Scientist: The target is ORF59 from Lactobacillales: MPSIKFDDFYHNYTKSPERKAAVEQFEEQLKASVLLSELREREDYTQKELAELAGTSQSTVARIESGTMNVTFDTLAHIVNAMGYKLEFNITHL

The starting nanobody, numbered sequentially, is: QVQLQESGGGLVQAGGSLRLSCAASGRTLGLFAMGWFRQAPGKEREFVATVVLFDNDIVYADFVKGRFTLSRDNAKNMVYLQMNSLKPEDTAVYYCGALQPGASPSSGTRTVYWGQGTQVTVSS

Computed backbone of the complex, before any changes:
Amino acid sequence: MPSIKFDDFYHNYTKSPERKAAVEQFEEQLKASVLLSELREREDYTQKELAELAGTSQSTVARIESGTMNVTFDTLAHIVNAMGYKLEFNITHL
Amino acid sequence: QVQLQESGGGLVQAGGSLRLSCAASGRTLGLFAMGWFRQAPGKEREFVATVVLFDNDIVYADFVKGRFTLSRDNAKNMVYLQMNSLKPEDTAVYYCGALQPGASPSSGTRTVYWGQGTQVTVSS
Repeated sequence: MPSIKFDDFYHNYTKSPERKAAVEQFEEQLKASVLLSELREREDYTQKELAELAGTSQSTVARIESGTMNVTFDTLAHIVNAMGYKLEFNITHL
Repeated sequence: QVQLQESGGGLVQAGGSLRLSCAASGRTLGLFAMGWFRQAPGKEREFVATVVLFDNDIVYADFVKGRFTLSRDNAKNMVYLQMNSLKPEDTAVYYCGALQPGASPSSGTRTVYWGQGTQVTVSS
């Protein structure tokens, strides 16, 4: 049985165009944080090791992964490239 | 993985008050919402109150009608439900729930976490 109670909340909450836009923007910003955290863990780097590899600070990596920093495309790409990966984008209709 | 721990349930007389607490721990990155749901015996779990964490937007079920107030402590990943003017029909197991967006850029999946529940019993 899927739990539809919280899914119902999300669905009802996003019926408002203003709330929907805010949630979509939050989810887009979160994607960078989640992507970096998962890739780093998959490659078995600590935040400190990744920071050293990418030539940045451990605090920068931590803030990106926690979602407390609006990371630039250049910064995210640089860190991802340091692990041997390429950042690619897809754009879809809302 | 996110773990949720409820506390504050108990037995109270009609008209009384209780305060429920929920602590989130573990991988709390990007938690979108935390809130309270309840389930009475033989009934489906129903929405009570939820806060959207990134903007502190709070939504209440219609039956609450100002009797319950949800609040949070941002520093501690805690949410609280102050329940006043309790009625026998509020008797239920109260569950803390959390919604976390999925990690994959393409999936759109959202993970729902639940606590173990805390019993609230309101006697007449």

Colleague: Every structure and outcome here comes from computation, with nothing measured in an experiment.

Scientist: What does the first step, A103Y/R110L in CDR3, do?

Colleague: Predicted binding stays about level. Y103 keeps alanine's contact with target V34 and adds a hydrogen bond to E38. L110 still lies against target Y10 but gives up arginine's hydrogen bond to it and the salt bridge to E27. Gains and losses may cancel, and the starting design remains the incumbent.

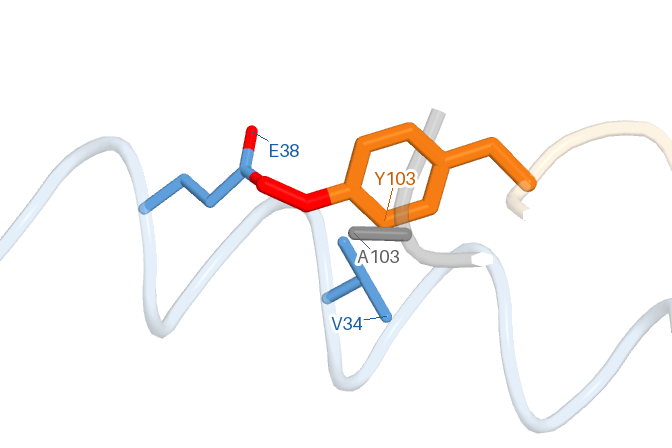
A103Y beside target V34 and E38, with the old side chain gray, the new one orange and target residues blue. In every panel, a dashed line is a polar contact in that particular model; the description keeps to bonds found in a majority of the models.

Scientist: And F54Y/G97L, in CDR2 and CDR3?

Colleague: That pair is predicted to diminish binding. Binder F54 rested on target A22, V23 and F26, while G97 only grazed F6. The variant cannot be placed reliably, so its contacts offer no explanation.

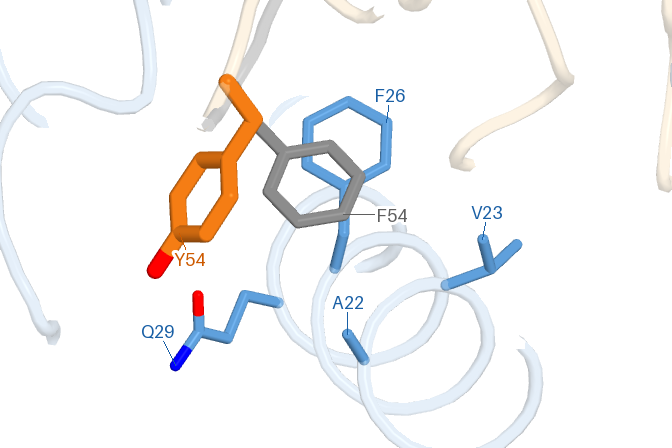
F54Y, laid onto the earlier design's pose, with target A22, V23, F26 and Q29.

Scientist: How about V52I/F54M/R110W?

Colleague: Expected binding falls, again without a trustworthy pose. The swaps alter CDR2's V52, which sat against target F9 and Y13, and remove both the binder's F54 ring and its R110 charge. Any of them could be responsible.

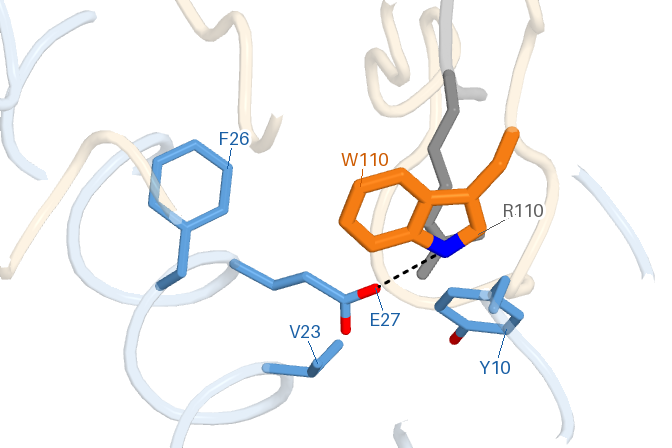
R110W with target Y10, V23, F26 and E27.

Scientist: What about R27T in CDR1, together with A103L?

Colleague: Predicted binding hardly moves, so the incumbent stays. Binder T27 loses arginine's salt bridge to target E41, and L103 touches target V34 just as alanine did. That bridge seems dispensable, unless the leucine compensates.

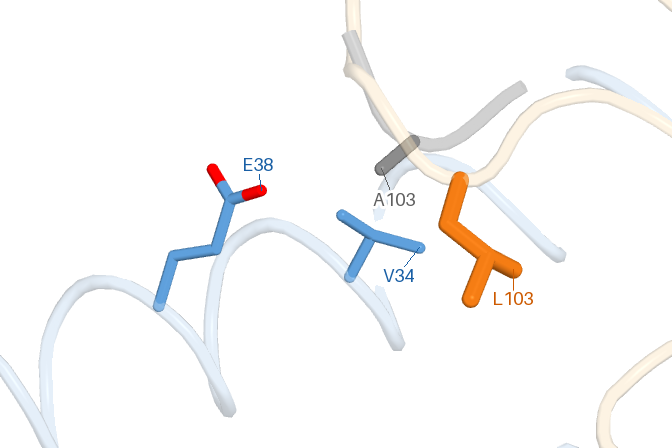
A103L with target V34 and E38.

Scientist: Then A33Y/M34F, both in CDR1?

Colleague: They are predicted to diminish binding. Binder A33 sat against target F6, and M34 had no lasting contact. Larger rings might crowd the interface or disturb the loop, but the new pose is too uncertain to tell.

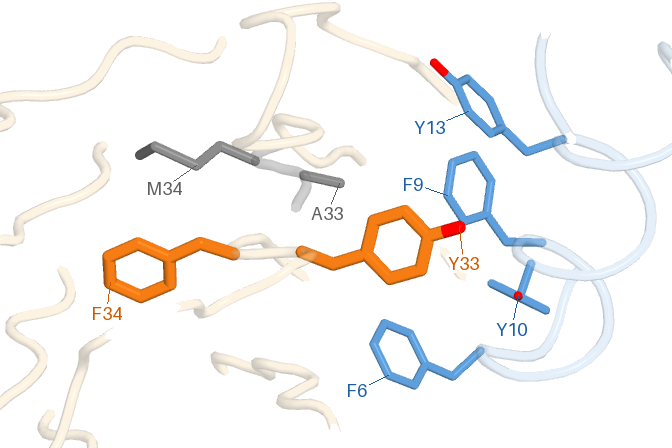
A33Y/M34F with target F6, F9, Y10 and Y13.

Scientist: What does T50V do alone in CDR2?

Colleague: It leaves predicted binding essentially unchanged and is not kept. Valine has threonine's shape and meets the same target rings, F6 and F9, so the hydroxyl appears unnecessary. Framework R45 and W114 also reach target P2, without evident benefit.

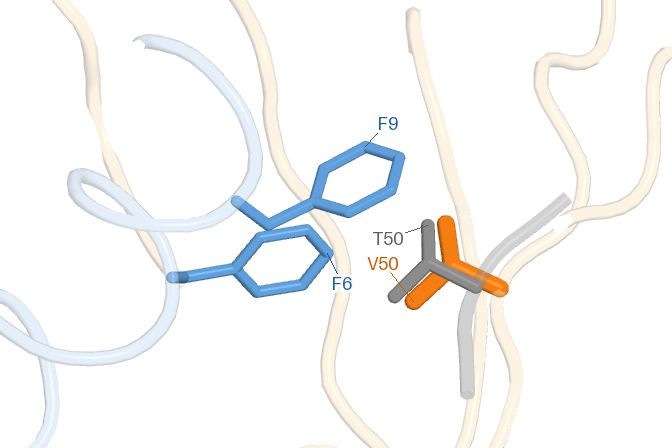
T50V with target F6 and F9.

Scientist: And F32Y/T50M?

Colleague: The prediction is diminished binding, with no dependable pose. CDR1's F32 nestled among target Y10, Y13, V23 and F26. A hydroxyl may fit poorly there, or methionine may be too long for binder position 50.

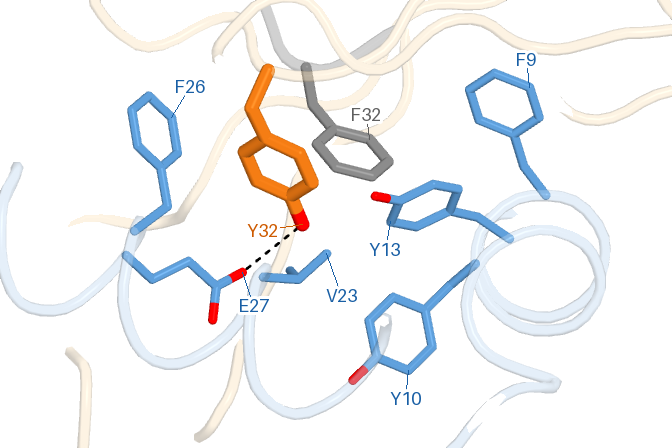
F32Y with target F9, Y10, Y13, V23, F26 and E27.

Scientist: What happens with G102T/G108V/V112T in CDR3?

Colleague: This step is predicted to boost binding and becomes the incumbent. V108 leans on target E27, where glycine made no stable contact. T112 keeps valine's contact with target F6, T102 stays off the target, and binder A103 now meets K31. Replacing glycines may also stiffen the loop, but no single swap can take the credit.

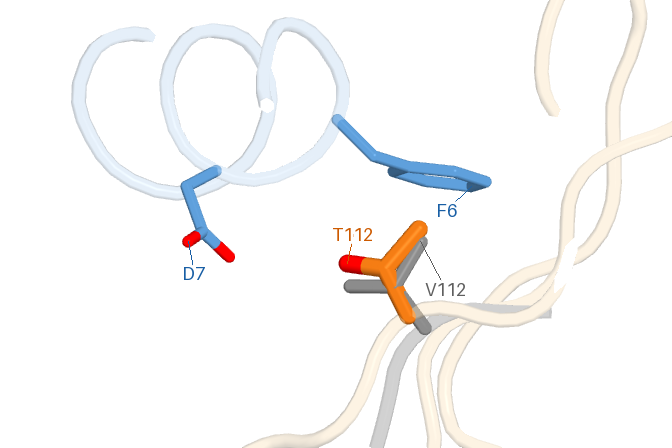
V112T with target F6 and D7.

Scientist: Next, M34Q/G97N?

Colleague: Modelled binding is much the same, and neither swap is kept. Both old residues merely brushed target F6, and their polar replacements make no regular contact. Binder A33 and T50 also slip off F6, and F32 off Y10, at little apparent cost.

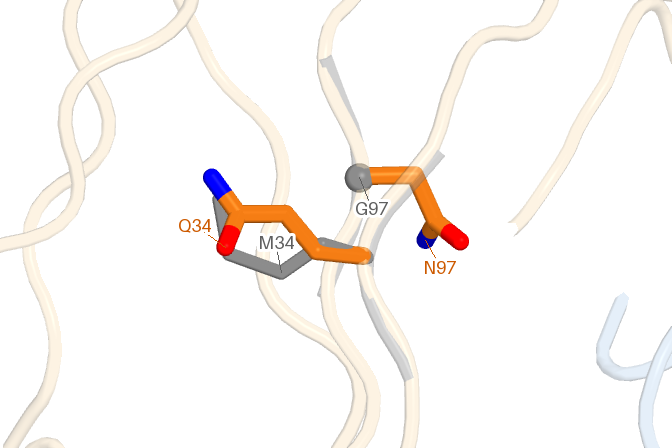
M34Q/G97N, with the old binder laid onto the new pose and no target residue near enough to draw.

Scientist: How does V52L/D57P/R110T fare?

Colleague: It is predicted to diminish binding sharply, and no convincing pose emerges. CDR2's D57 had a hydrogen bond to target Y13 and a salt bridge to R19. Proline can make neither and constrains the backbone. That is a plausible cause, but binder V52 and R110 also touched the target.

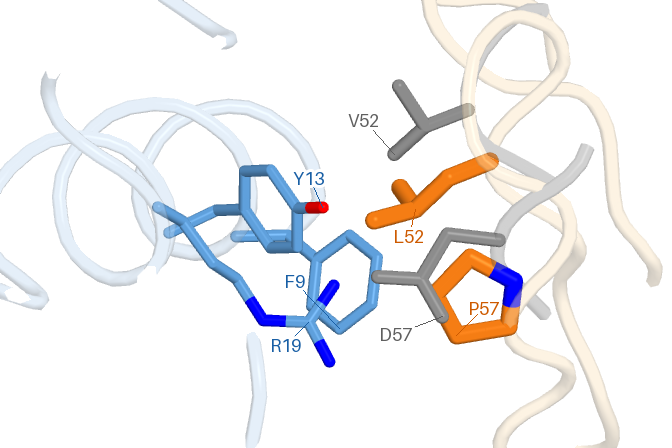
V52L/D57P with target F9, Y13 and R19.

Scientist: And D55A in CDR2, with A103V?

Colleague: Together they are predicted to boost binding, giving a new incumbent. Binder position 55 only skims target Y13 either way. Where A103 touched target K31, valine spans L30, K31 and V34, suiting that largely nonpolar stretch of helix. This may explain the gain, though losing the aspartate could contribute, and earlier steps with bigger residues at 103 brought none.

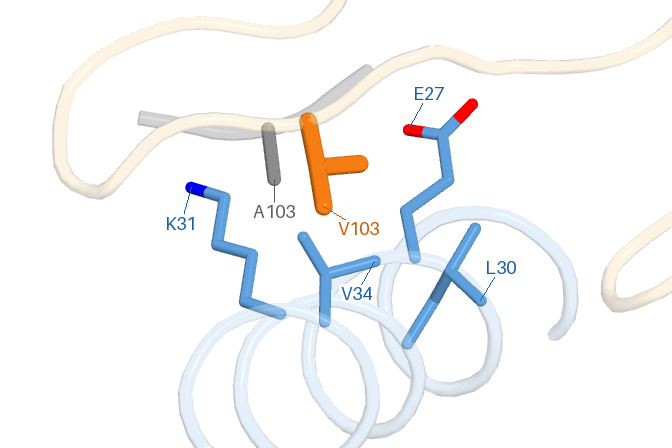
A103V with target E27, L30, K31 and V34.

Scientist: What about F32Y/F54Y/V108P?

Colleague: Predicted binding drops. Y32 forms a hydrogen bond to target E27 and keeps Y10 and F26, but loses Y13 and V23. Y54 retains phenylalanine's contacts and adds a hydrogen bond to target V23's backbone. P108 lets go of target E27, although binder P101 now touches it. The new hydrogen bonds apparently fail to repay the lost packing.

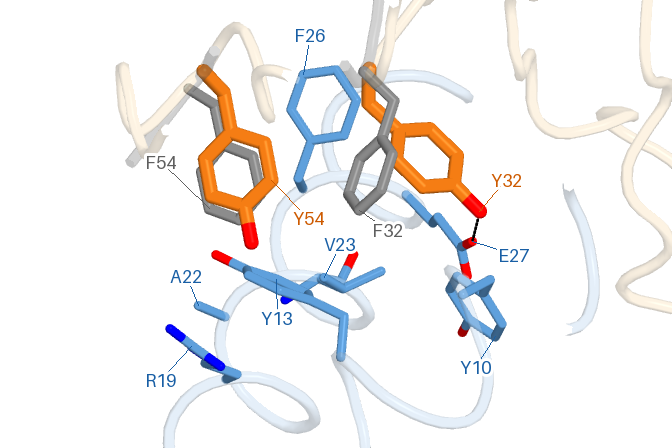
F32Y/F54Y with target Y10, Y13, R19, A22, V23, F26 and E27.

Scientist: What does G97V do by itself?

Colleague: It makes little difference to predicted binding and is set aside. Glycine's faint contact with target F6 disappears, as does binder A33's contact with that ring. Valine seems tolerated but adds nothing to the interface.

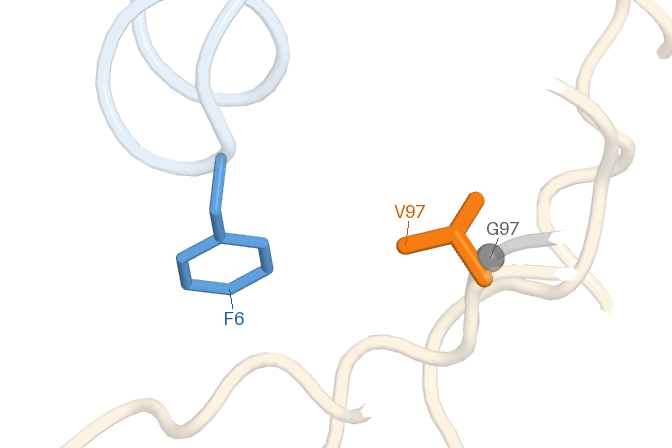
G97V with target F6.

Scientist: And P101F in CDR3?

Colleague: This swap is predicted to boost binding and joins the incumbent. Proline touched target L30, whereas phenylalanine lies against Y10, V23, F26 and E27, probably burying more nonpolar surface. Binder R110 loses its hydrogen bond to target Y10 and its salt bridge to E27, so the ring's packing appears to be worth more.

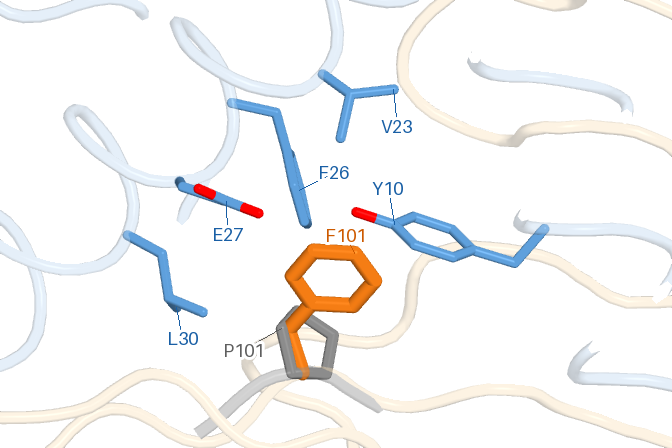
P101F with target Y10, V23, F26, E27 and L30.

Scientist: How about D57E/G97R/V103E?

Colleague: The combination is predicted to diminish binding. E57 preserves aspartate's links to target Y13 and R19, and R97 settles against F6. E103 still meets target L30, K31 and V34, but brings a charge to a largely greasy surface. Binder L29 gains target S33, while T50 loses F6, V59 loses Y13 and V108 loses E27. The added charges or the looser fit could be to blame.

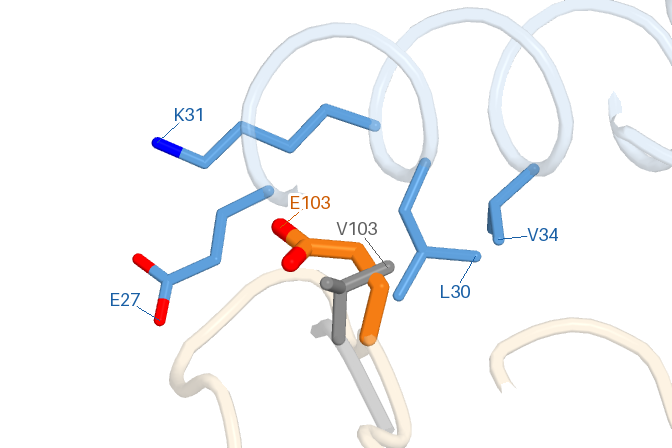
V103E with target E27, L30, K31 and V34.

Scientist: And N56G in CDR2?

Colleague: Predicted binding holds steady, so the incumbent stands. Neither asparagine nor glycine engages the target consistently, and binder V59 loses its contact with target Y13 to little effect.

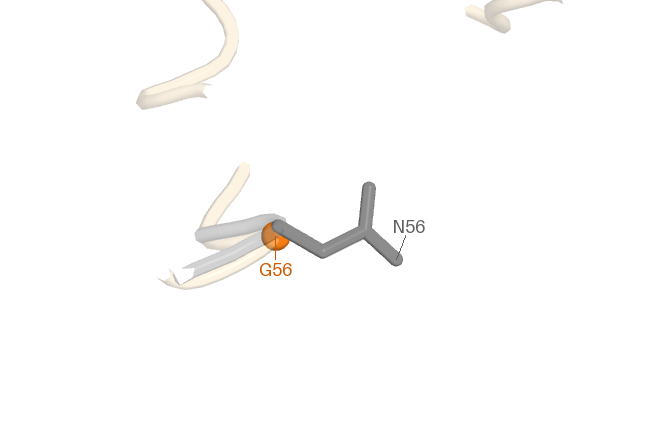
N56G, with no target residue near enough to draw.

Scientist: Which design comes out best?

Colleague: The one carrying D55A/P101F/G102T/A103V/G108V/V112T. It is predicted to bind far better than the start, with moderate confidence in the modelled interface. Its sequence is: QVQLQESGGGLVQAGGSLRLSCAASGRTLGLFAMGWFRQAPGKEREFVATVVLFANDIVYADFVKGRFTLSRDNAKNMVYLQMNSLKPEDTAVYYCGALQFTVSPSSVTRTTYWGQGTQVTVSS

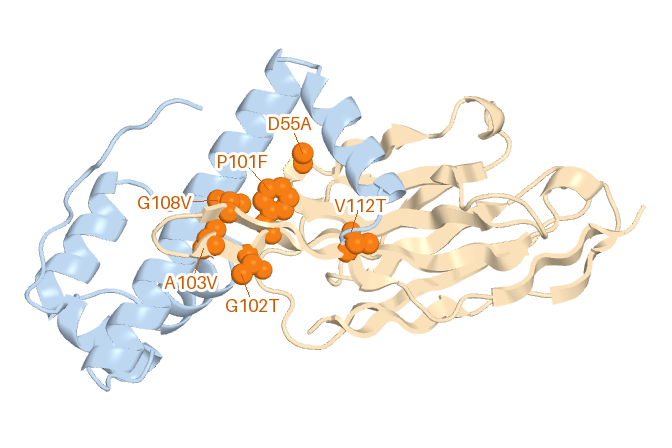
The final complex, with the target pale blue, the binder pale orange and the side chains that differ from the start as orange spheres.

Scientist: So what does this target want from a binder?

Colleague: The predictions favor nonpolar cover for its helices. Binder phenylalanines at 32, 54 and 101 gather around target V23 and F26, and 101 has the clearest support because it changed alone. Target F6, F9 and Y13 are covered by compact residues, namely binder A33, T50, V52, V59 and T112, along with L99 and framework F37 and F47. Binder L29 and V103 cover the region around target L30, and V108 rests on E27.

The main polar anchor is an acid at binder position 57, facing target Y13 and R19, while the salt bridges from binder R27 and R110 look expendable. The predictions argue against tyrosine at binder 32 or 54, extra bulk at 33 or 50, proline at 57 or 108, and glutamate at 103. Each of those appears only alongside other swaps, so they are cautions rather than firm rules.